The target is a DUF3846 domain-containing protein from Typhavirus, possibly just one domain of it: MSAVPSGGVLIYPTGKVAKVAGMLGLRELQRDMGGYVQAVPVEWDDDGTTSTTLWCNEDGKAMGLPVNDLATRVWWTLCPEMANRDNLVGTVLFTGPVQESGYGQLTQAAWDVIETITTA

The starting binder is a 116-residue nanobody: QVQLVESGGGLVRTGGSLRLSCAASGSGLRVVFMKWYRQAPGLQREWIATIYRSGSISYASSVEGRFTGSRENEETVYLYLNNLEPEDTAVYYCEVRDAVSARSYWGQGTQVTVSS

The site combines helical target residues (R73, W76 to L78, P80, and the face from Q108 to T119) with loop residues M1, A120 and the acidic stretch from W44 to D47. Numbering is sequential along each chain, with no antibody scheme. All structures here are computer models, and the binding effects are predicted from them, not measured.

Each variant is compared with the baseline, the best design so far. Substitutions are always in the nanobody.

The first variant has F to D at position 33, Y to R at 52 and A to G at 99, and it comes out behind in the prediction. No reliable pose emerges, so its contacts are unknown. In the baseline, Y52 of CDR2 rests on target W44, A109 and V113, and two new charges near that hydrophobic patch are plausibly costly.

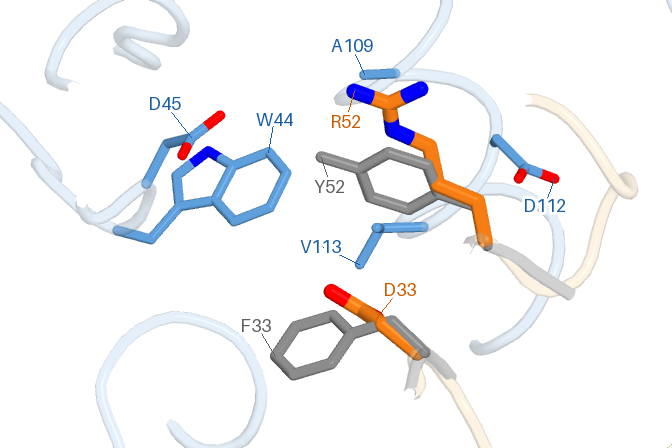
Y to R at 52 and F to D at 33, overlaid on the baseline pose near target W44, A109 and V113, with old side chains gray, new ones orange and target residues blue. Here and below, any dashes link polar atoms that lie close in one sampled model; the text follows the consensus of the predictions, so the two can differ.

With R to F at position 30, F to L at 33 and Y to F at 52, predicted affinity is lower and the binding mode is uncertain. R30 in CDR1 hydrogen bonds to target T119 and the backbone of T116, which a phenyl ring cannot do. That loss is a candidate, though the two milder substitutions may contribute.

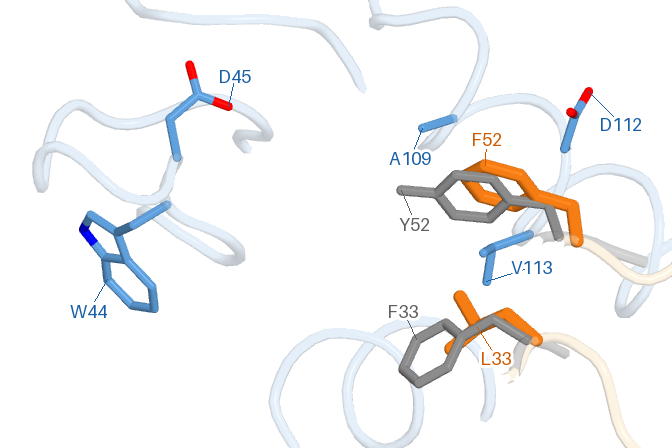
Y to F at 52 and F to L at 33, with target W44, A109 and V113.

Combining V to D at position 32, K to Y at 35 and S to H at 54 makes the modelled interface deteriorate, leaving no dependable pose. The substitutions put a charge where V32 meets target T77 and V113, remove the salt bridge from K35 to target D46, and enlarge the serine that hydrogen bonds to target D112. Any of these could be responsible.

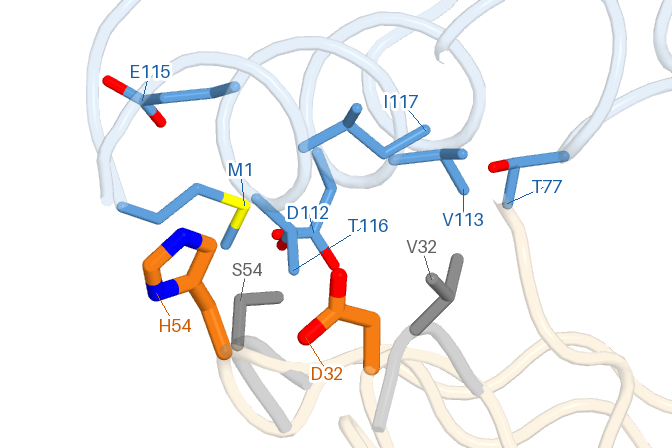
S to H at 54 and V to D at 32 on the baseline pose, near target T77, D112 and V113.

Next come V to E at position 31, V to Q at 32 and Y to Q at 52. Predicted affinity is lower, and the model cannot place the nanobody with confidence. Binder V31 only grazes target T116, but V32 and Y52 both cover target V113, which polar amides probably shield less well.

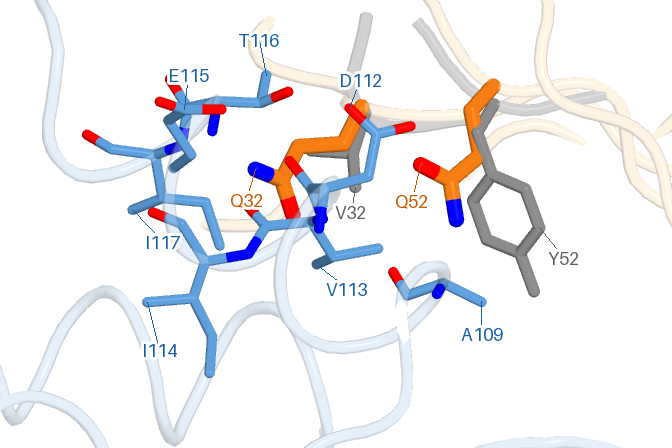
Y to Q at 52 and V to Q at 32 on the baseline pose, near target A109, V113 and T116.

A variant with R to N at position 30, R to L at 53 and R to L at 97 falls behind in the prediction, without a settled pose. Binder R30 and R53 lie against target T116, while R97 in CDR3 packs against target T77 and P80 and hydrogen bonds to the T77 backbone. Arginine offers both a long packing surface and a polar tip, and neither replacement supplies both.

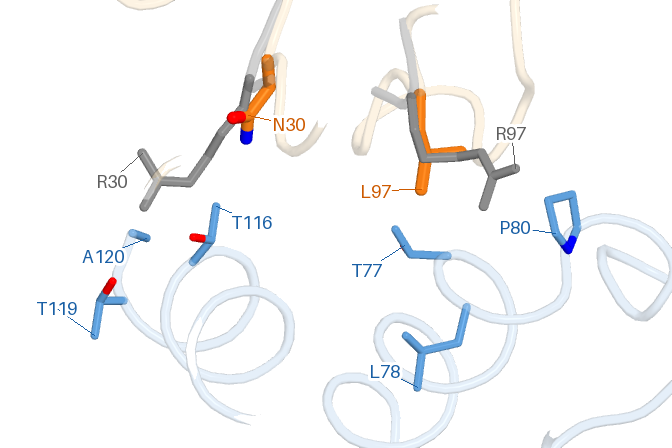
R to L at 97 and R to N at 30 on the baseline pose, near target T77, P80, T116 and T119.

For F to L at position 33, R to K at 53 and R to K at 97, the modelled interface deteriorates and the pose is unreliable. Charge is conserved, so perhaps arginine's flat guanidinium group matters against target T116 or T77. The loss of the ring at 33 could also be involved, although it has no stable target contact in this baseline.

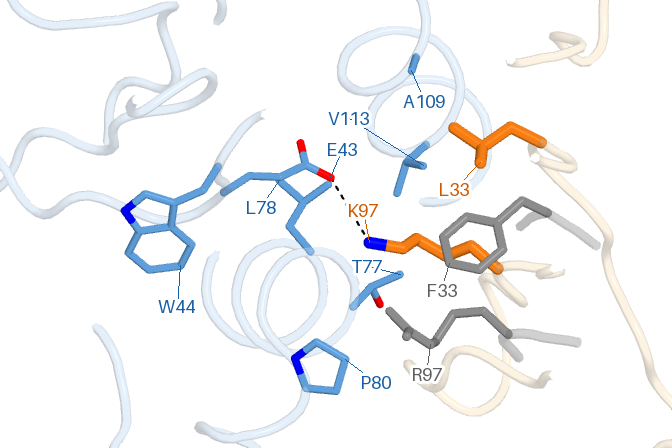
R to K at 97 and F to L at 33, with target W44, T77, P80 and V113.

Y to F at position 52, S to R at 54 and A to G at 102 together lower predicted affinity. Arginine might seem a natural partner for target D112, but binder S54 already holds it through both backbone and side chain, possibly leaving little room. Glycine also removes the methyl that meets target W76. With no trustworthy pose, these remain guesses.

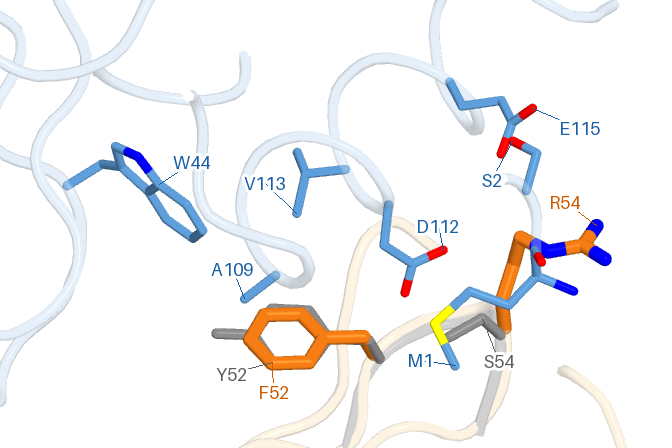
Y to F at 52 and S to R at 54 on the baseline pose, near target W44, D112 and V113.

The set of V to F at position 32, F to M at 33, K to R at 35 and Y to I at 52 comes out behind in the prediction, and its placement is unresolved. Hydrophobicity and charge are broadly kept, which suggests that shape matters around target V113 or D46.

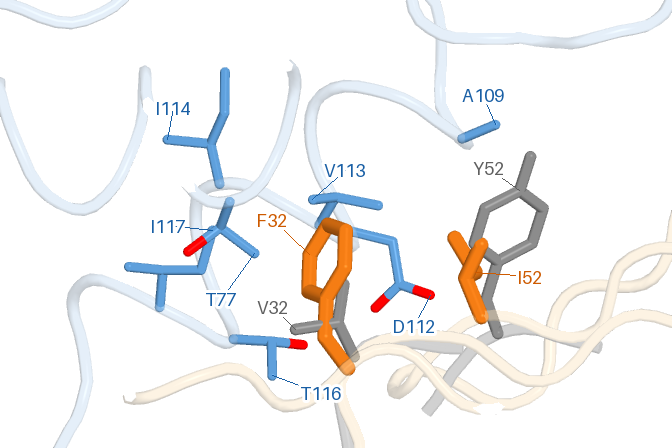
Y to I at 52 and V to F at 32 on the baseline pose, near target T77, A109 and V113.

With V to A at position 32, V to L at 100 and S to T at 101, predicted affinity is lower and no convincing pose appears. Alanine offers less surface to target T77 and V113. However, binder V100 bonds to target R73 through its backbone, which leucine shares, and S101 has no lasting contact, so the contacts explain little.

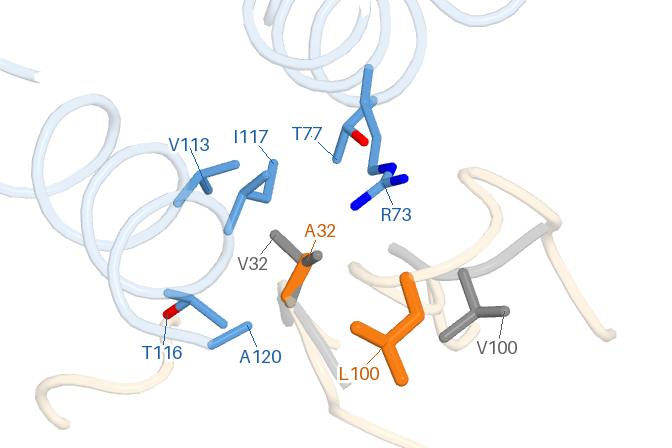
V to A at 32 and V to L at 100, with target R73, T77 and V113.

Substituting R to H at position 53, S to D at 54, R to H at 97 and A to N at 102 makes the modelled interface deteriorate, with no clear binding mode. Aspartate at 54 would face target D112, a likely repulsion, and histidine lacks arginine's reach toward target T116 and T77.

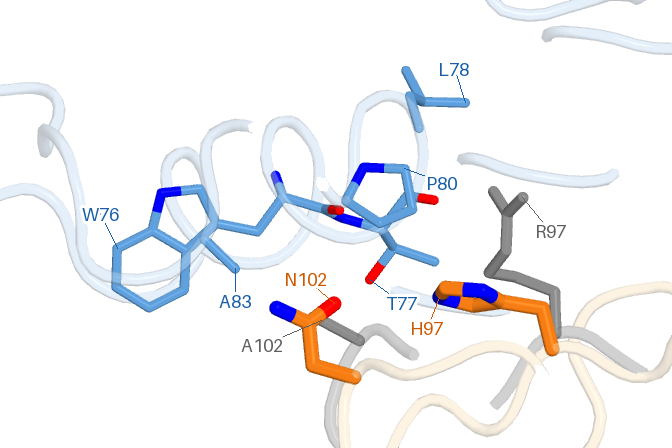
R to H at 97 and A to N at 102 on the baseline pose, near target W76, T77 and P80.

Another variant pairs Y to F at position 52 and S to D at 54 with S to N at 56 and A to L at 99. It is behind in the prediction and cannot be placed reliably. Binder S56 and A99 only brush the target, so the acid beside target D112 is the more obvious suspect, though it is not tested alone.

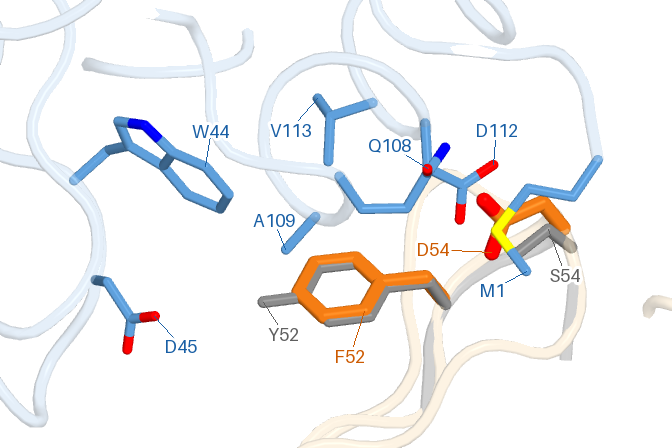
Y to F at 52 and S to D at 54 on the baseline pose, near target W44, D112 and V113.

With V to A at position 32, S to Y at 56 and S to T at 101, the modelled interface improves. Where serine only skimmed target M1, Y56 lies across target M1, Q108 and A109, extending the CDR2 footprint. Binder A32 now just grazes target T77 and T116, but F33 picks up target V113, and Y52 adds target D112. T101 still makes no stable contact. Framework W47 loses its packing with target D47, and binder V100 loses its backbone bond to target R73.

The same substitutions at 32 and 101 came out behind when accompanied by L100, so the new tyrosine is the likeliest source of the gain. All three carry forward into the new baseline.

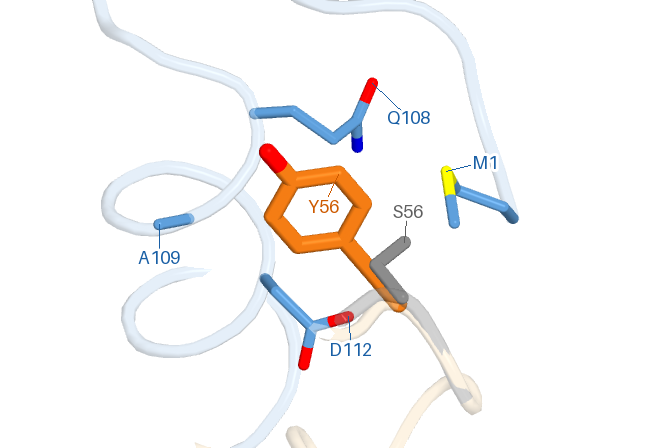
S to Y at 56, with target M1, Q108, A109 and D112.

On that background, A to L at position 32, T to H at 50, R to W at 53 and Y to K at 56 give much lower predicted affinity and no credible pose. In the baseline, T50 hydrogen bonds to target D46, and R53 lies on target T116 while its backbone bonds to target D112. Bulky rings could disturb both, and lysine may cover target M1 and A109 poorly.

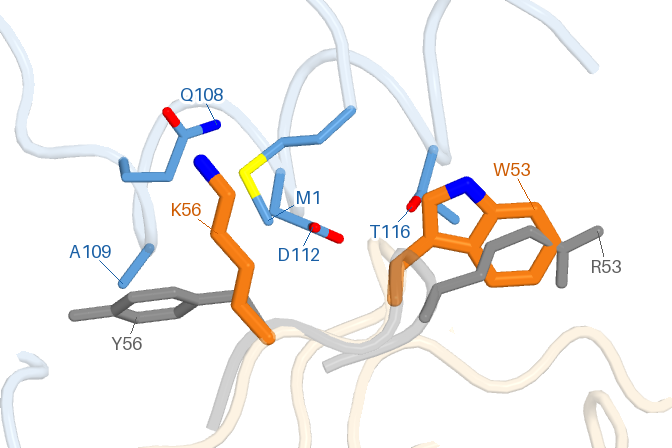
R to W at 53 and Y to K at 56 on the baseline pose, near target M1, A109, D112 and T116.

F to V at position 33, Y to L at 52 and Y to G at 56 leave the design far behind in the prediction, its pose undetermined. All three rings pack against the target, between them covering M1, W44, Q108, A109, D112 and V113. Smaller side chains probably leave much of that surface bare.

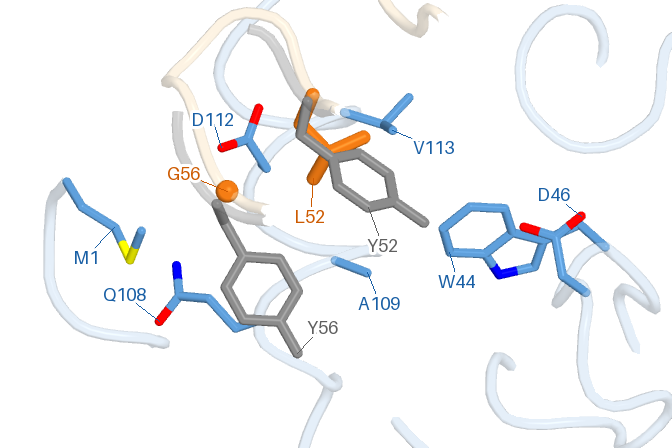
Y to L at 52 and Y to G at 56 on the baseline pose, near target M1, W44, A109 and V113.

With G to T at position 28, Y to I at 56, S to K at 58 and V to L at 100, predicted affinity is much higher. I56 keeps the packing on target M1, Q108 and A109, so that patch does not need a ring. K58 forms a salt bridge with target D45, where serine had no stable contact. T28 stays off the target, and L100 only brushes target R73 and A120.

Elsewhere, binder R30 gains a hydrogen bond to target T119, F33 reaches target W44, and W47 recovers target D47, while Y52 stops packing against target D112. The salt bridge is an appealing explanation, but no substitution is isolated. All four become part of the baseline.

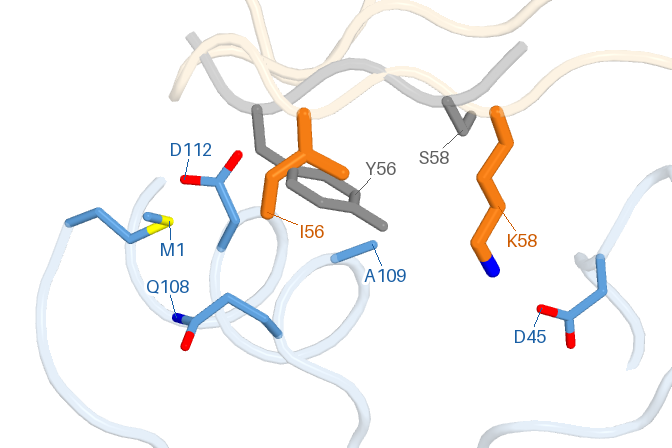
Y to I at 56 and S to K at 58, with target M1, D45, Q108 and A109.

R to N at position 30, L to V at 100 and A to P at 102 make the modelled interface deteriorate sharply. Binder N30 only grazes target T116 and A120, giving up arginine's packing there and its hydrogen bonds to T119 and the T116 backbone. V100 contacts as lightly as leucine did, and P102 still meets target W76 and T77, although binder R97 loses its packing on T77. The missing arginine at 30 looks like the main cost, with proline possibly disturbing CDR3.

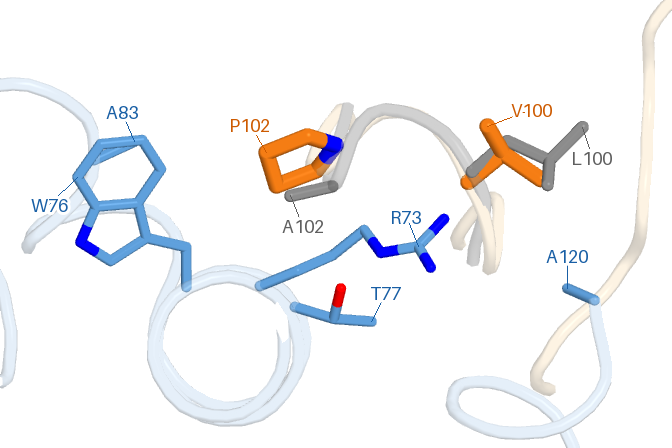
A to P at 102 and L to V at 100, with target R73, W76, T77 and A120.

A variant carrying S to Y at position 54, R to Y at 97, A to W at 99 and A to M at 102 lands far behind in the prediction, with no secure pose. Binder S54 fits against target M1 and D112, A99 against target I117, and A102 against target W76 and T77. Enlarging all three probably crowds the interface, and R97's bond to the target T77 backbone is also at risk.

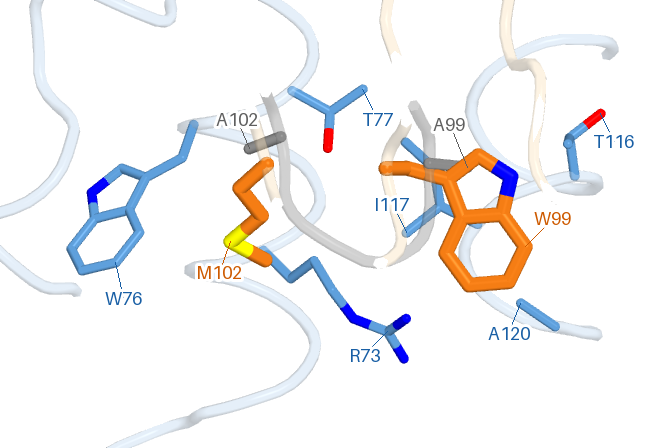
A to W at 99 and A to M at 102 on the baseline pose, near target W76, T77 and I117.

For S to G at position 54, A to Q at 99 and L to F at 100, predicted affinity is much lower and the pose is in doubt. Glycine removes the hydroxyl available to target D112, and glutamine puts a longer, polar group by target I117. Either seems a likelier cause than position 100, which makes only glancing contact.

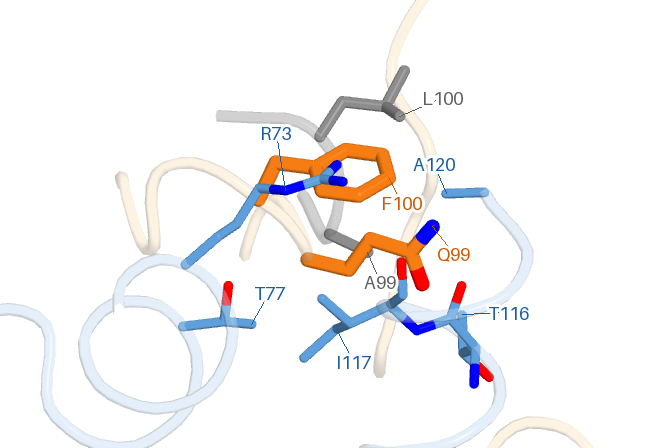
A to Q at 99 and L to F at 100 on the baseline pose, near target R73, I117 and A120.

The best design overall carries T28, A32, I56, K58, L100 and T101. Its modelled interface is confident, and its predicted affinity is much higher than that of the start: QVQLVESGGGLVRTGGSLRLSCAASGSTLRVAFMKWYRQAPGLQREWIATIYRSGIIKYASSVEGRFTGSRENEETVYLYLNNLEPEDTAVYYCEVRDALTARSYWGQGTQVTVSS

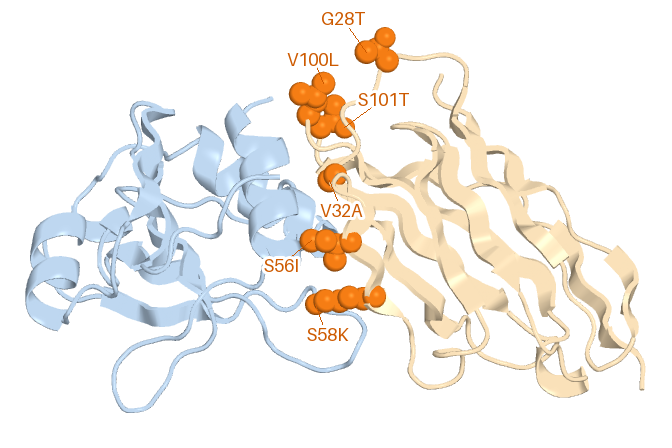
The whole final complex, with the target pale blue, the binder pale orange and side chains that differ from the start as orange spheres.

For this target, the predictions favor an aromatic core, with binder F33 and Y52 over target W44 and V113, extended by a sizeable hydrophobic residue at 56 (isoleucine or tyrosine) on target M1, Q108 and A109. The acidic loop suits lysines, with binder K35 pairing with target D46 and K58 with D45, while framework W47 packs alongside. Arginines at 30, 53 and 97 supply packing and hydrogen bonds around target T116, T119, T77 and P80.

Close-fitting positions appear to want small side chains: serine at 54 for target D112, and alanines at 99 and 102 for target I117, W76 and T77. The predictions argue against an acid facing D112, bulk at those tight positions, polar or smaller replacements in the aromatic core, and removing the arginines. Since every variant changes several residues at once, these preferences are inferred from combinations, and none has been tested by experiment.